Scientist: The target is a nuclear transport factor 2 family protein from Morganellaceae: MNQNRSSRDLVSHAHHELFTRRDVGALERYFSPNFIEHSPLVKDGLAGLRELVEVHPELHHETYRVLQDGDLIAIHGRFTGLDDQPLVGFDLYRVADGLIVEHWDGLV

The starting antibody's heavy (HC) and light (LC) variable domains, each numbered sequentially, are: VH: EVQLLESGGGVVQPGGSLRLSCAASGFTFGTFRSNWVRQAPGRGLEWVSAINTEGDKIYYADSVKGRFTISRDNSKNTLYLQMNSLRAEDTAVYYCAKDLVYLQSFIVVKYFEYWGQGTLVTVSS VL: DIVMTQSPLSLPVTPGEPASISCRSSQSLVDRYYKPRLDWYLQKPGQSPQLLIYLVSNRASGVPDRFSGSGSGTDFTLKISRVEAEDVGVYYCMQNFKSPSTFGQGTRLEIK

Colleague: All structures and binding effects here come from computation, not measurement.

Scientist: With proline in place of HC Arg33, glycine in place of HC Tyr59 and methionine in place of LC Leu55, does the antibody bind more or less avidly?

Colleague: Far less avidly, the prediction says, with no reliable pose. Arg33 forms a salt bridge and Tyr59 a hydrogen bond with target Asp84, and neither replacement side chain can do that. The starting design remains the baseline.

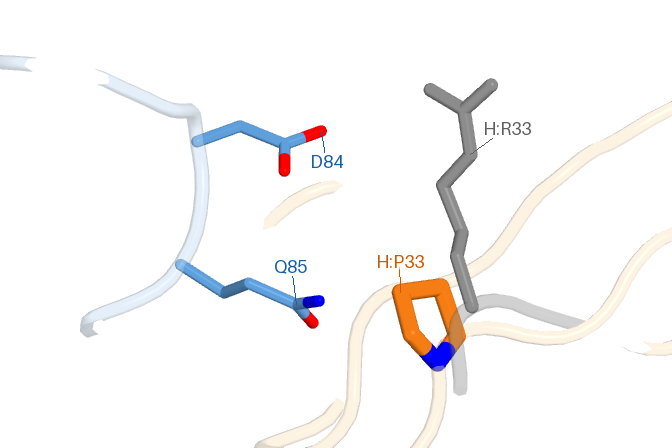
Proline in place of HC Arg33, overlaid on the baseline pose near target Asp84 and Gln85, with the old side chain gray, the new orange and the target blue. These views use one predicted model apiece and draw its polar contacts as dashes; the discussion ignores those that don't recur across predictions.

Scientist: Tell me if serine in place of HC Phe106, arginine in place of HC Ile107 and alanine in place of LC Tyr54 compromise binding.

Colleague: Yes, predicted binding is badly compromised. Phe106 nestles against target Phe19, Leu49, Tyr93 and His103, and Ile107 against Leu41 and Val42. Polar replacements probably suit these largely hydrophobic surfaces poorly. Tyr54 has no steady contact.

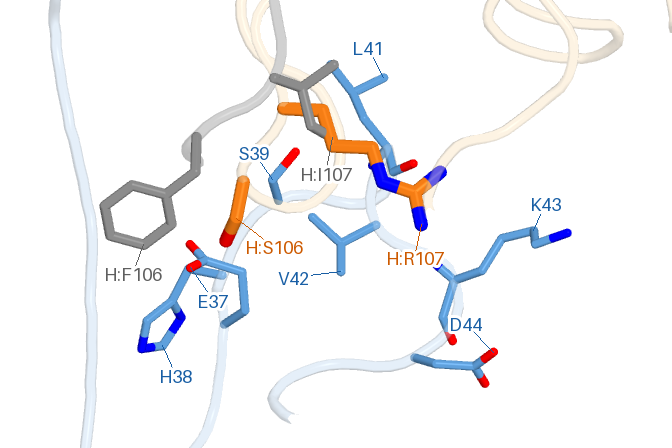
Serine in place of HC Phe106 and arginine in place of HC Ile107, overlaid near target Glu37, Leu41 and Val42.

Scientist: Is a variant with leucine in place of HC Asn52 and LC Tyr33, plus arginine in place of HC Ser105, a weaker or stronger partner?

Colleague: Much weaker, it appears from the model. Asn52 hydrogen-bonds to the backbone of target Asp84, Ser105 bonds to Glu37 and Asp105, and Tyr33 covers Gly48 and Leu52. Arginine complements those acids in charge but may be too bulky.

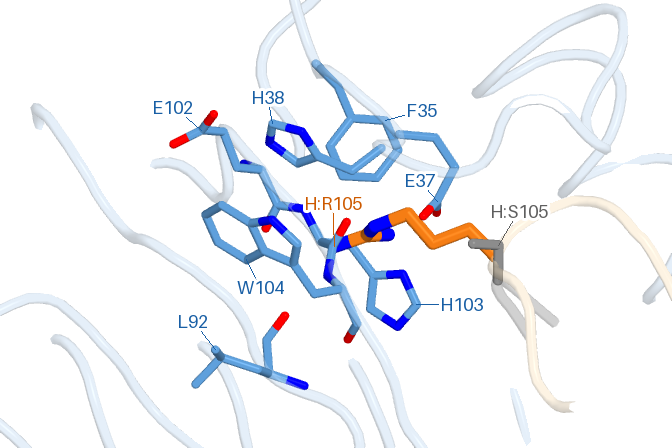
Arginine in place of HC Ser105, overlaid near target Glu37 and His103.

Scientist: Is there an affinity gain from arginine in place of HC Leu103, with glutamine in place of HC Ser105 and HC Phe106?

Colleague: No, predicted affinity drops sharply. Leu103 lies against target Phe79, Leu82 and Leu87, where a charge would be costly to bury. Losing Phe106's ring probably adds to the damage.

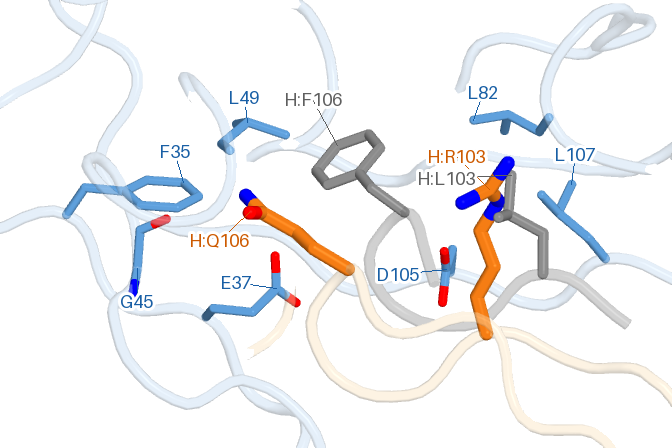
Glutamine in place of HC Phe106 and arginine in place of HC Leu103, overlaid near target Leu49, Leu82 and Asp105.

Scientist: How avid is binding after leucine in place of HC Phe29, HC Glu54 and LC Phe97, and glycine in place of LC Tyr34?

Colleague: Much less avid, by prediction. Glu54 rests on target Pro86 and Tyr34 on Leu52, which glycine has no side chain to cover. Neither phenylalanine contacts the target steadily, though they may support the antibody's loops.

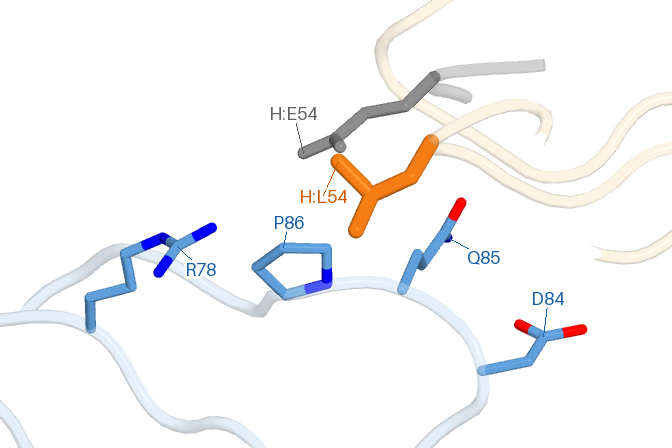
Leucine in place of HC Glu54, overlaid near target Gln85 and Pro86.

Scientist: Does binding suffer with tyrosine in place of HC Lys57, threonine in place of HC Val101 and HC Val108, and glycine in place of LC Tyr34?

Colleague: Yes, it is expected to suffer severely. Val108 touches target Leu82, Asp83 and Leu87, and Val101 grazes that area, so threonine may bring unwelcome polarity. But Tyr34's ring goes too, as does Lys57 beside target Asp84, so the cause is unresolved.

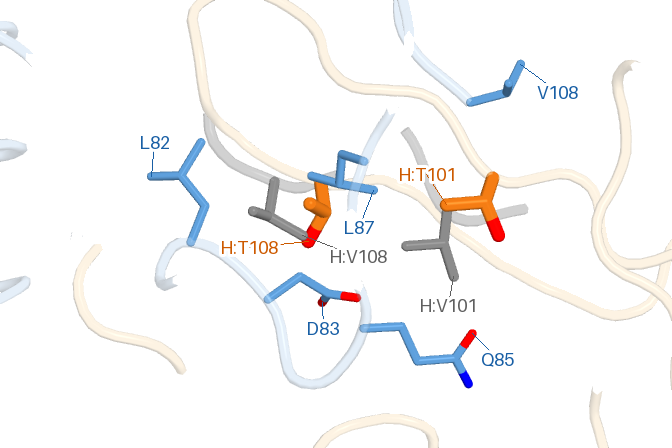
Threonine in place of HC Val108 and HC Val101, near target Leu82, Asp83 and Leu87.

Scientist: Do arginine in place of HC Val101, glutamate in place of HC Gln104 and threonine in place of LC Tyr34 make a weaker or stronger partner?

Colleague: A far weaker one, as modelled. Gln104 leans on target Leu41 and Val101 is near Leu87, so both new charges may meet hydrophobic surface. Threonine also offers target Leu52 less cover than tyrosine.

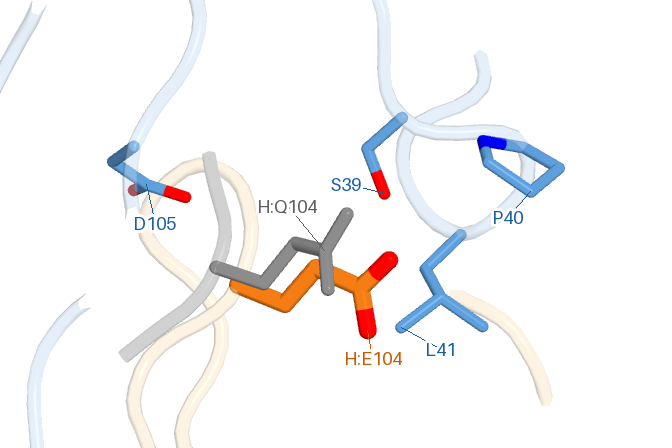
Glutamate in place of HC Gln104, near target Leu41 and Asp105.

Scientist: Does affinity improve with aspartate in place of HC Thr31, proline in place of HC Ile107 and threonine in place of LC Tyr33?

Colleague: No, computed affinity falls steeply. Thr31 touches target Gln85, so aspartate adds negative charge near an acidic loop. Proline may distort the HC loop at target Leu41, and threonine lacks Tyr33's broad face.

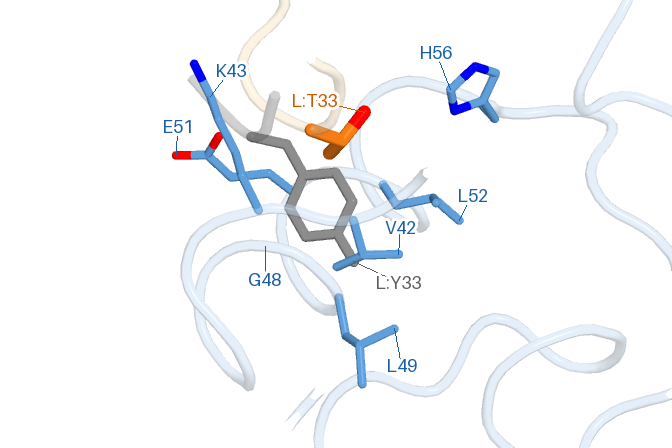
Threonine in place of LC Tyr33, near target Gly48, Glu51 and Leu52.

Scientist: After lysine in place of HC Ile107, tyrosine in place of HC Lys110 and phenylalanine in place of LC Tyr33, is binding more or less avid?

Colleague: Considerably less, the model suggests. Tyrosine cannot keep Lys110's salt bridge to target Asp83, and lysine puts charge where Ile107 meets Leu41 and Val42. Phenylalanine keeps the ring, but its own effect is hidden.

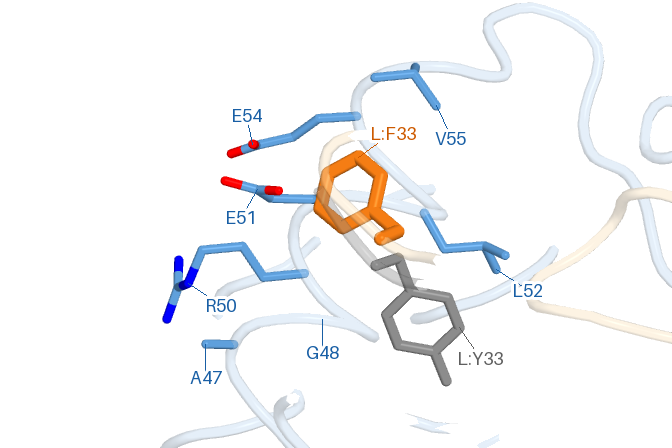
Phenylalanine in place of LC Tyr33, overlaid near target Gly48, Glu51 and Leu52.

Scientist: Tell me if tyrosine in place of HC Arg33 and LC Leu55, with glycine in place of HC Tyr102, compromises binding.

Colleague: Heavily, in the prediction. The salt bridge to target Asp84 is forfeited, glycine removes the ring lying on target Leu107, and tyrosine may crowd Leu55's spot against target Leu41.

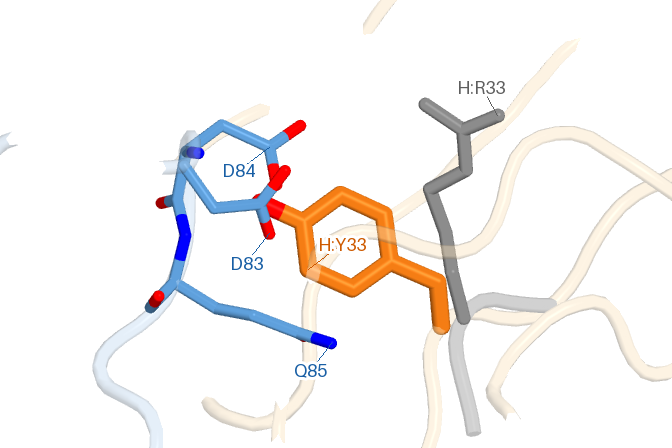
Tyrosine in place of HC Arg33, overlaid near target Asp83, Asp84 and Gln85.

Scientist: Is the partner weaker or stronger with lysine in place of HC Tyr59, leucine in place of HC Tyr102, histidine in place of HC Leu103 and glutamate in place of LC Tyr34?

Colleague: Predicted to be far weaker. Lysine could pair with target Asp84, but histidine and glutamate bring polarity to hydrophobic contacts at target Phe79 and Leu52. Like every variant so far, it has no trustworthy pose, so these reasons are inferences and the baseline stands.

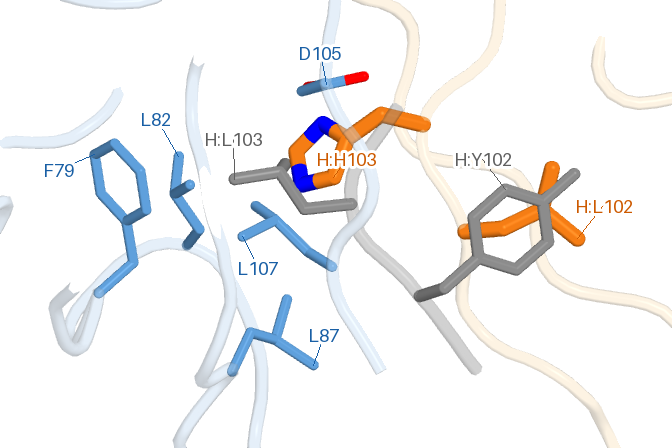
Histidine in place of HC Leu103 and leucine in place of HC Tyr102, overlaid near target Phe79, Leu87 and Leu107.

Scientist: Is there an affinity gain from valine in place of HC Thr53, glutamate in place of LC Val30 and serine in place of LC Lys35?

Colleague: Yes, predicted affinity improves, and this becomes the baseline. Val30 had no steady contact, whereas glutamate forms a salt bridge with target Lys43. Ser35 trades lysine's hydrogen bond to the target's Pro40 backbone for bonds to the Leu41 backbone, and LC Tyr34 gains contacts with target Val42 and Gly48. These gains seem to outweigh losing Thr53's hydrogen bonds to target Gln85.

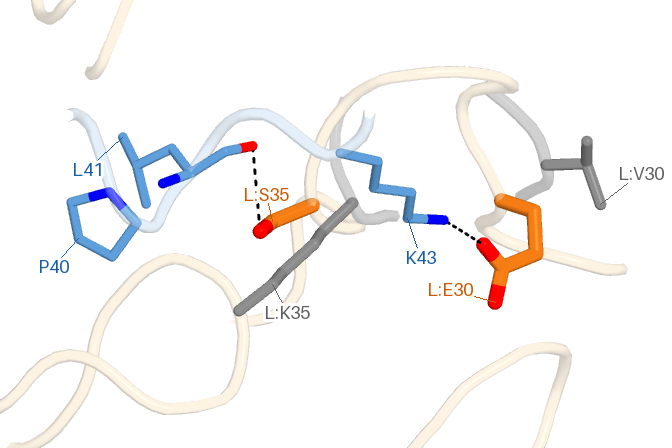
Serine in place of LC Lys35 and glutamate in place of LC Val30, near target Pro40, Leu41 and Lys43.

Scientist: How avid is binding with glycine in place of HC Ser105, lysine in place of HC Ile107, aspartate in place of LC Glu30 and leucine in place of LC Asn58?

Colleague: Far less avid, as computed, with no dependable pose, so the baseline stays. Glycine lacks the hydroxyl that bonds to target Glu37 and Asp105, lysine again brings charge toward Leu41, and the shorter aspartate may miss Lys43.

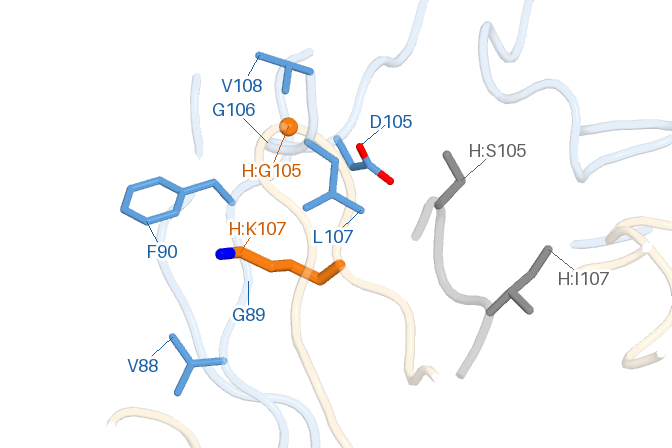
Lysine in place of HC Ile107 and glycine in place of HC Ser105, overlaid near target Asp105 and Leu107.

Scientist: Is binding compromised by glutamate in place of HC Asp99, valine in place of HC Ile107, tyrosine in place of LC Asp31 and lysine in place of LC Arg37?

Colleague: No, it is predicted to strengthen, and all four changes join the baseline. Asp31 bonded to target Lys43 through its backbone but sat near the like-charged Glu51. Tyrosine rests on Glu51 and Val55, plausibly relieving that repulsion, while LC Arg32 and Tyr33 gain backbone hydrogen bonds to Glu51. Val107 loses target Val42 but keeps Leu41. The other two positions have no steady contact before or after.

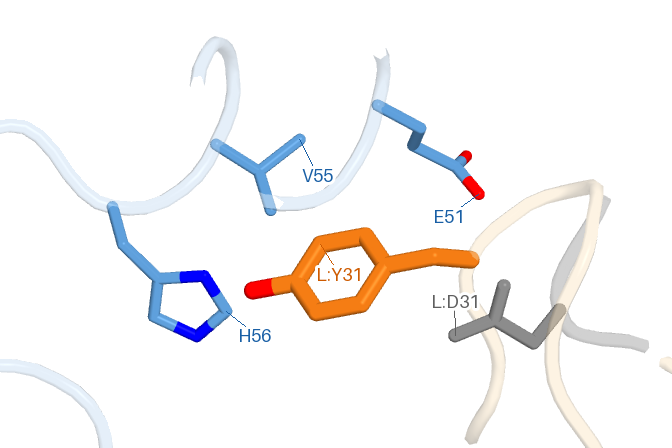
Tyrosine in place of LC Asp31, near target Glu51 and Val55.

Scientist: Do lysine in place of HC Asn52, arginine in place of HC Tyr59, valine in place of HC Phe106 and threonine in place of LC Arg32 make a weaker or stronger partner?

Colleague: Much weaker, by prediction, so none is kept. Lys52 gains a hydrogen bond and Arg59 a salt bridge to target Asp84, while Thr32 adds a bond to Glu51. But Val106 loses phenylalanine's contacts with target Leu49, Asp91 and His103, and HC Leu103 slips off Leu82. Extra polar bonds apparently cannot repay an underfilled pocket.

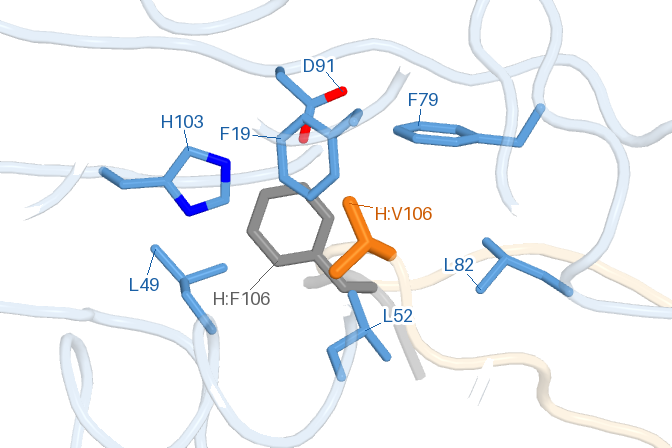
Valine in place of HC Phe106, among target Phe19, Leu49, Leu52 and Phe79.

Scientist: Does affinity rise with phenylalanine in place of HC Val101 and LC Tyr31, arginine in place of LC Tyr34 and tyrosine in place of LC Ser35?

Colleague: No, predicted affinity falls a long way, and the pose is uncertain. Tyr34 fits against target Val42, Gly48 and Leu52, a surface probably ill-suited to arginine. Rings may also crowd Val101's place by target Leu87 and Ser35's by Leu41.

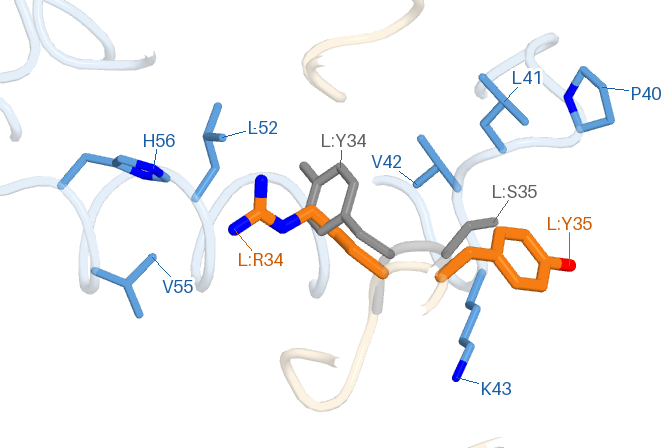
Arginine in place of LC Tyr34 and tyrosine in place of LC Ser35, near target Leu41, Val42 and Leu52.

Scientist: Which design is best overall?

Colleague: The baseline from round fourteen, which also carries round twelve's changes. It is predicted to bind far better than the start, with moderate confidence in its interface: VH: EVQLLESGGGVVQPGGSLRLSCAASGFTFGTFRSNWVRQAPGRGLEWVSAINVEGDKIYYADSVKGRFTISRDNSKNTLYLQMNSLRAEDTAVYYCAKELVYLQSFVVVKYFEYWGQGTLVTVSS VL: DIVMTQSPLSLPVTPGEPASISCRSSQSLEYRYYSPKLDWYLQKPGQSPQLLIYLVSNRASGVPDRFSGSGSGTDFTLKISRVEAEDVGVYYCMQNFKSPSTFGQGTRLEIK

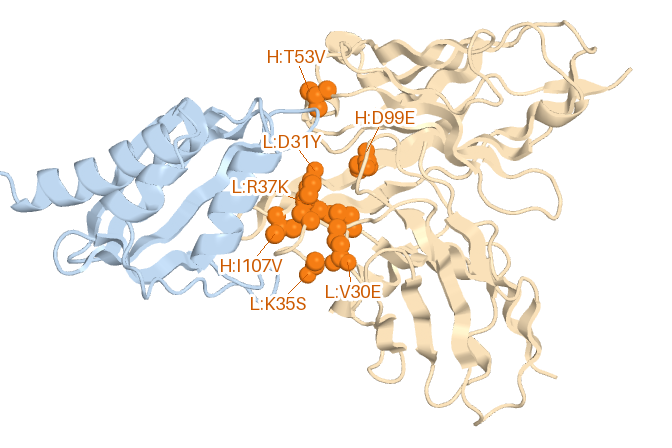
The final complex, with the target pale blue, the antibody pale orange and the changed side chains as orange spheres.

Scientist: What does this target want from a binder?

Colleague: Changes came in groups, so no single one is proven. The predictions favor a hydrophobic HC loop: a large ring at 106 for the target's Phe19 pocket, leucine at 103 and valine at 108 against Leu82 and Leu87, and valine or isoleucine at 107 against Leu41. Small, polar HC Ser105 serves target Glu37 and Asp105.

Around that core, they favor complementary charges: HC Arg33, helped by Tyr59, for target Asp84, HC Lys110 for Asp83, and LC Glu30 for Lys43. LC tyrosines at 31, 33 and 34 cover the target helix from Ala47 to Val55, and LC Ser35 bonds to the Leu41 backbone. They disfavor shrinking HC Phe106 or LC Tyr34, putting charge on the hydrophobic contacts, and leaving an acid beside target Glu51.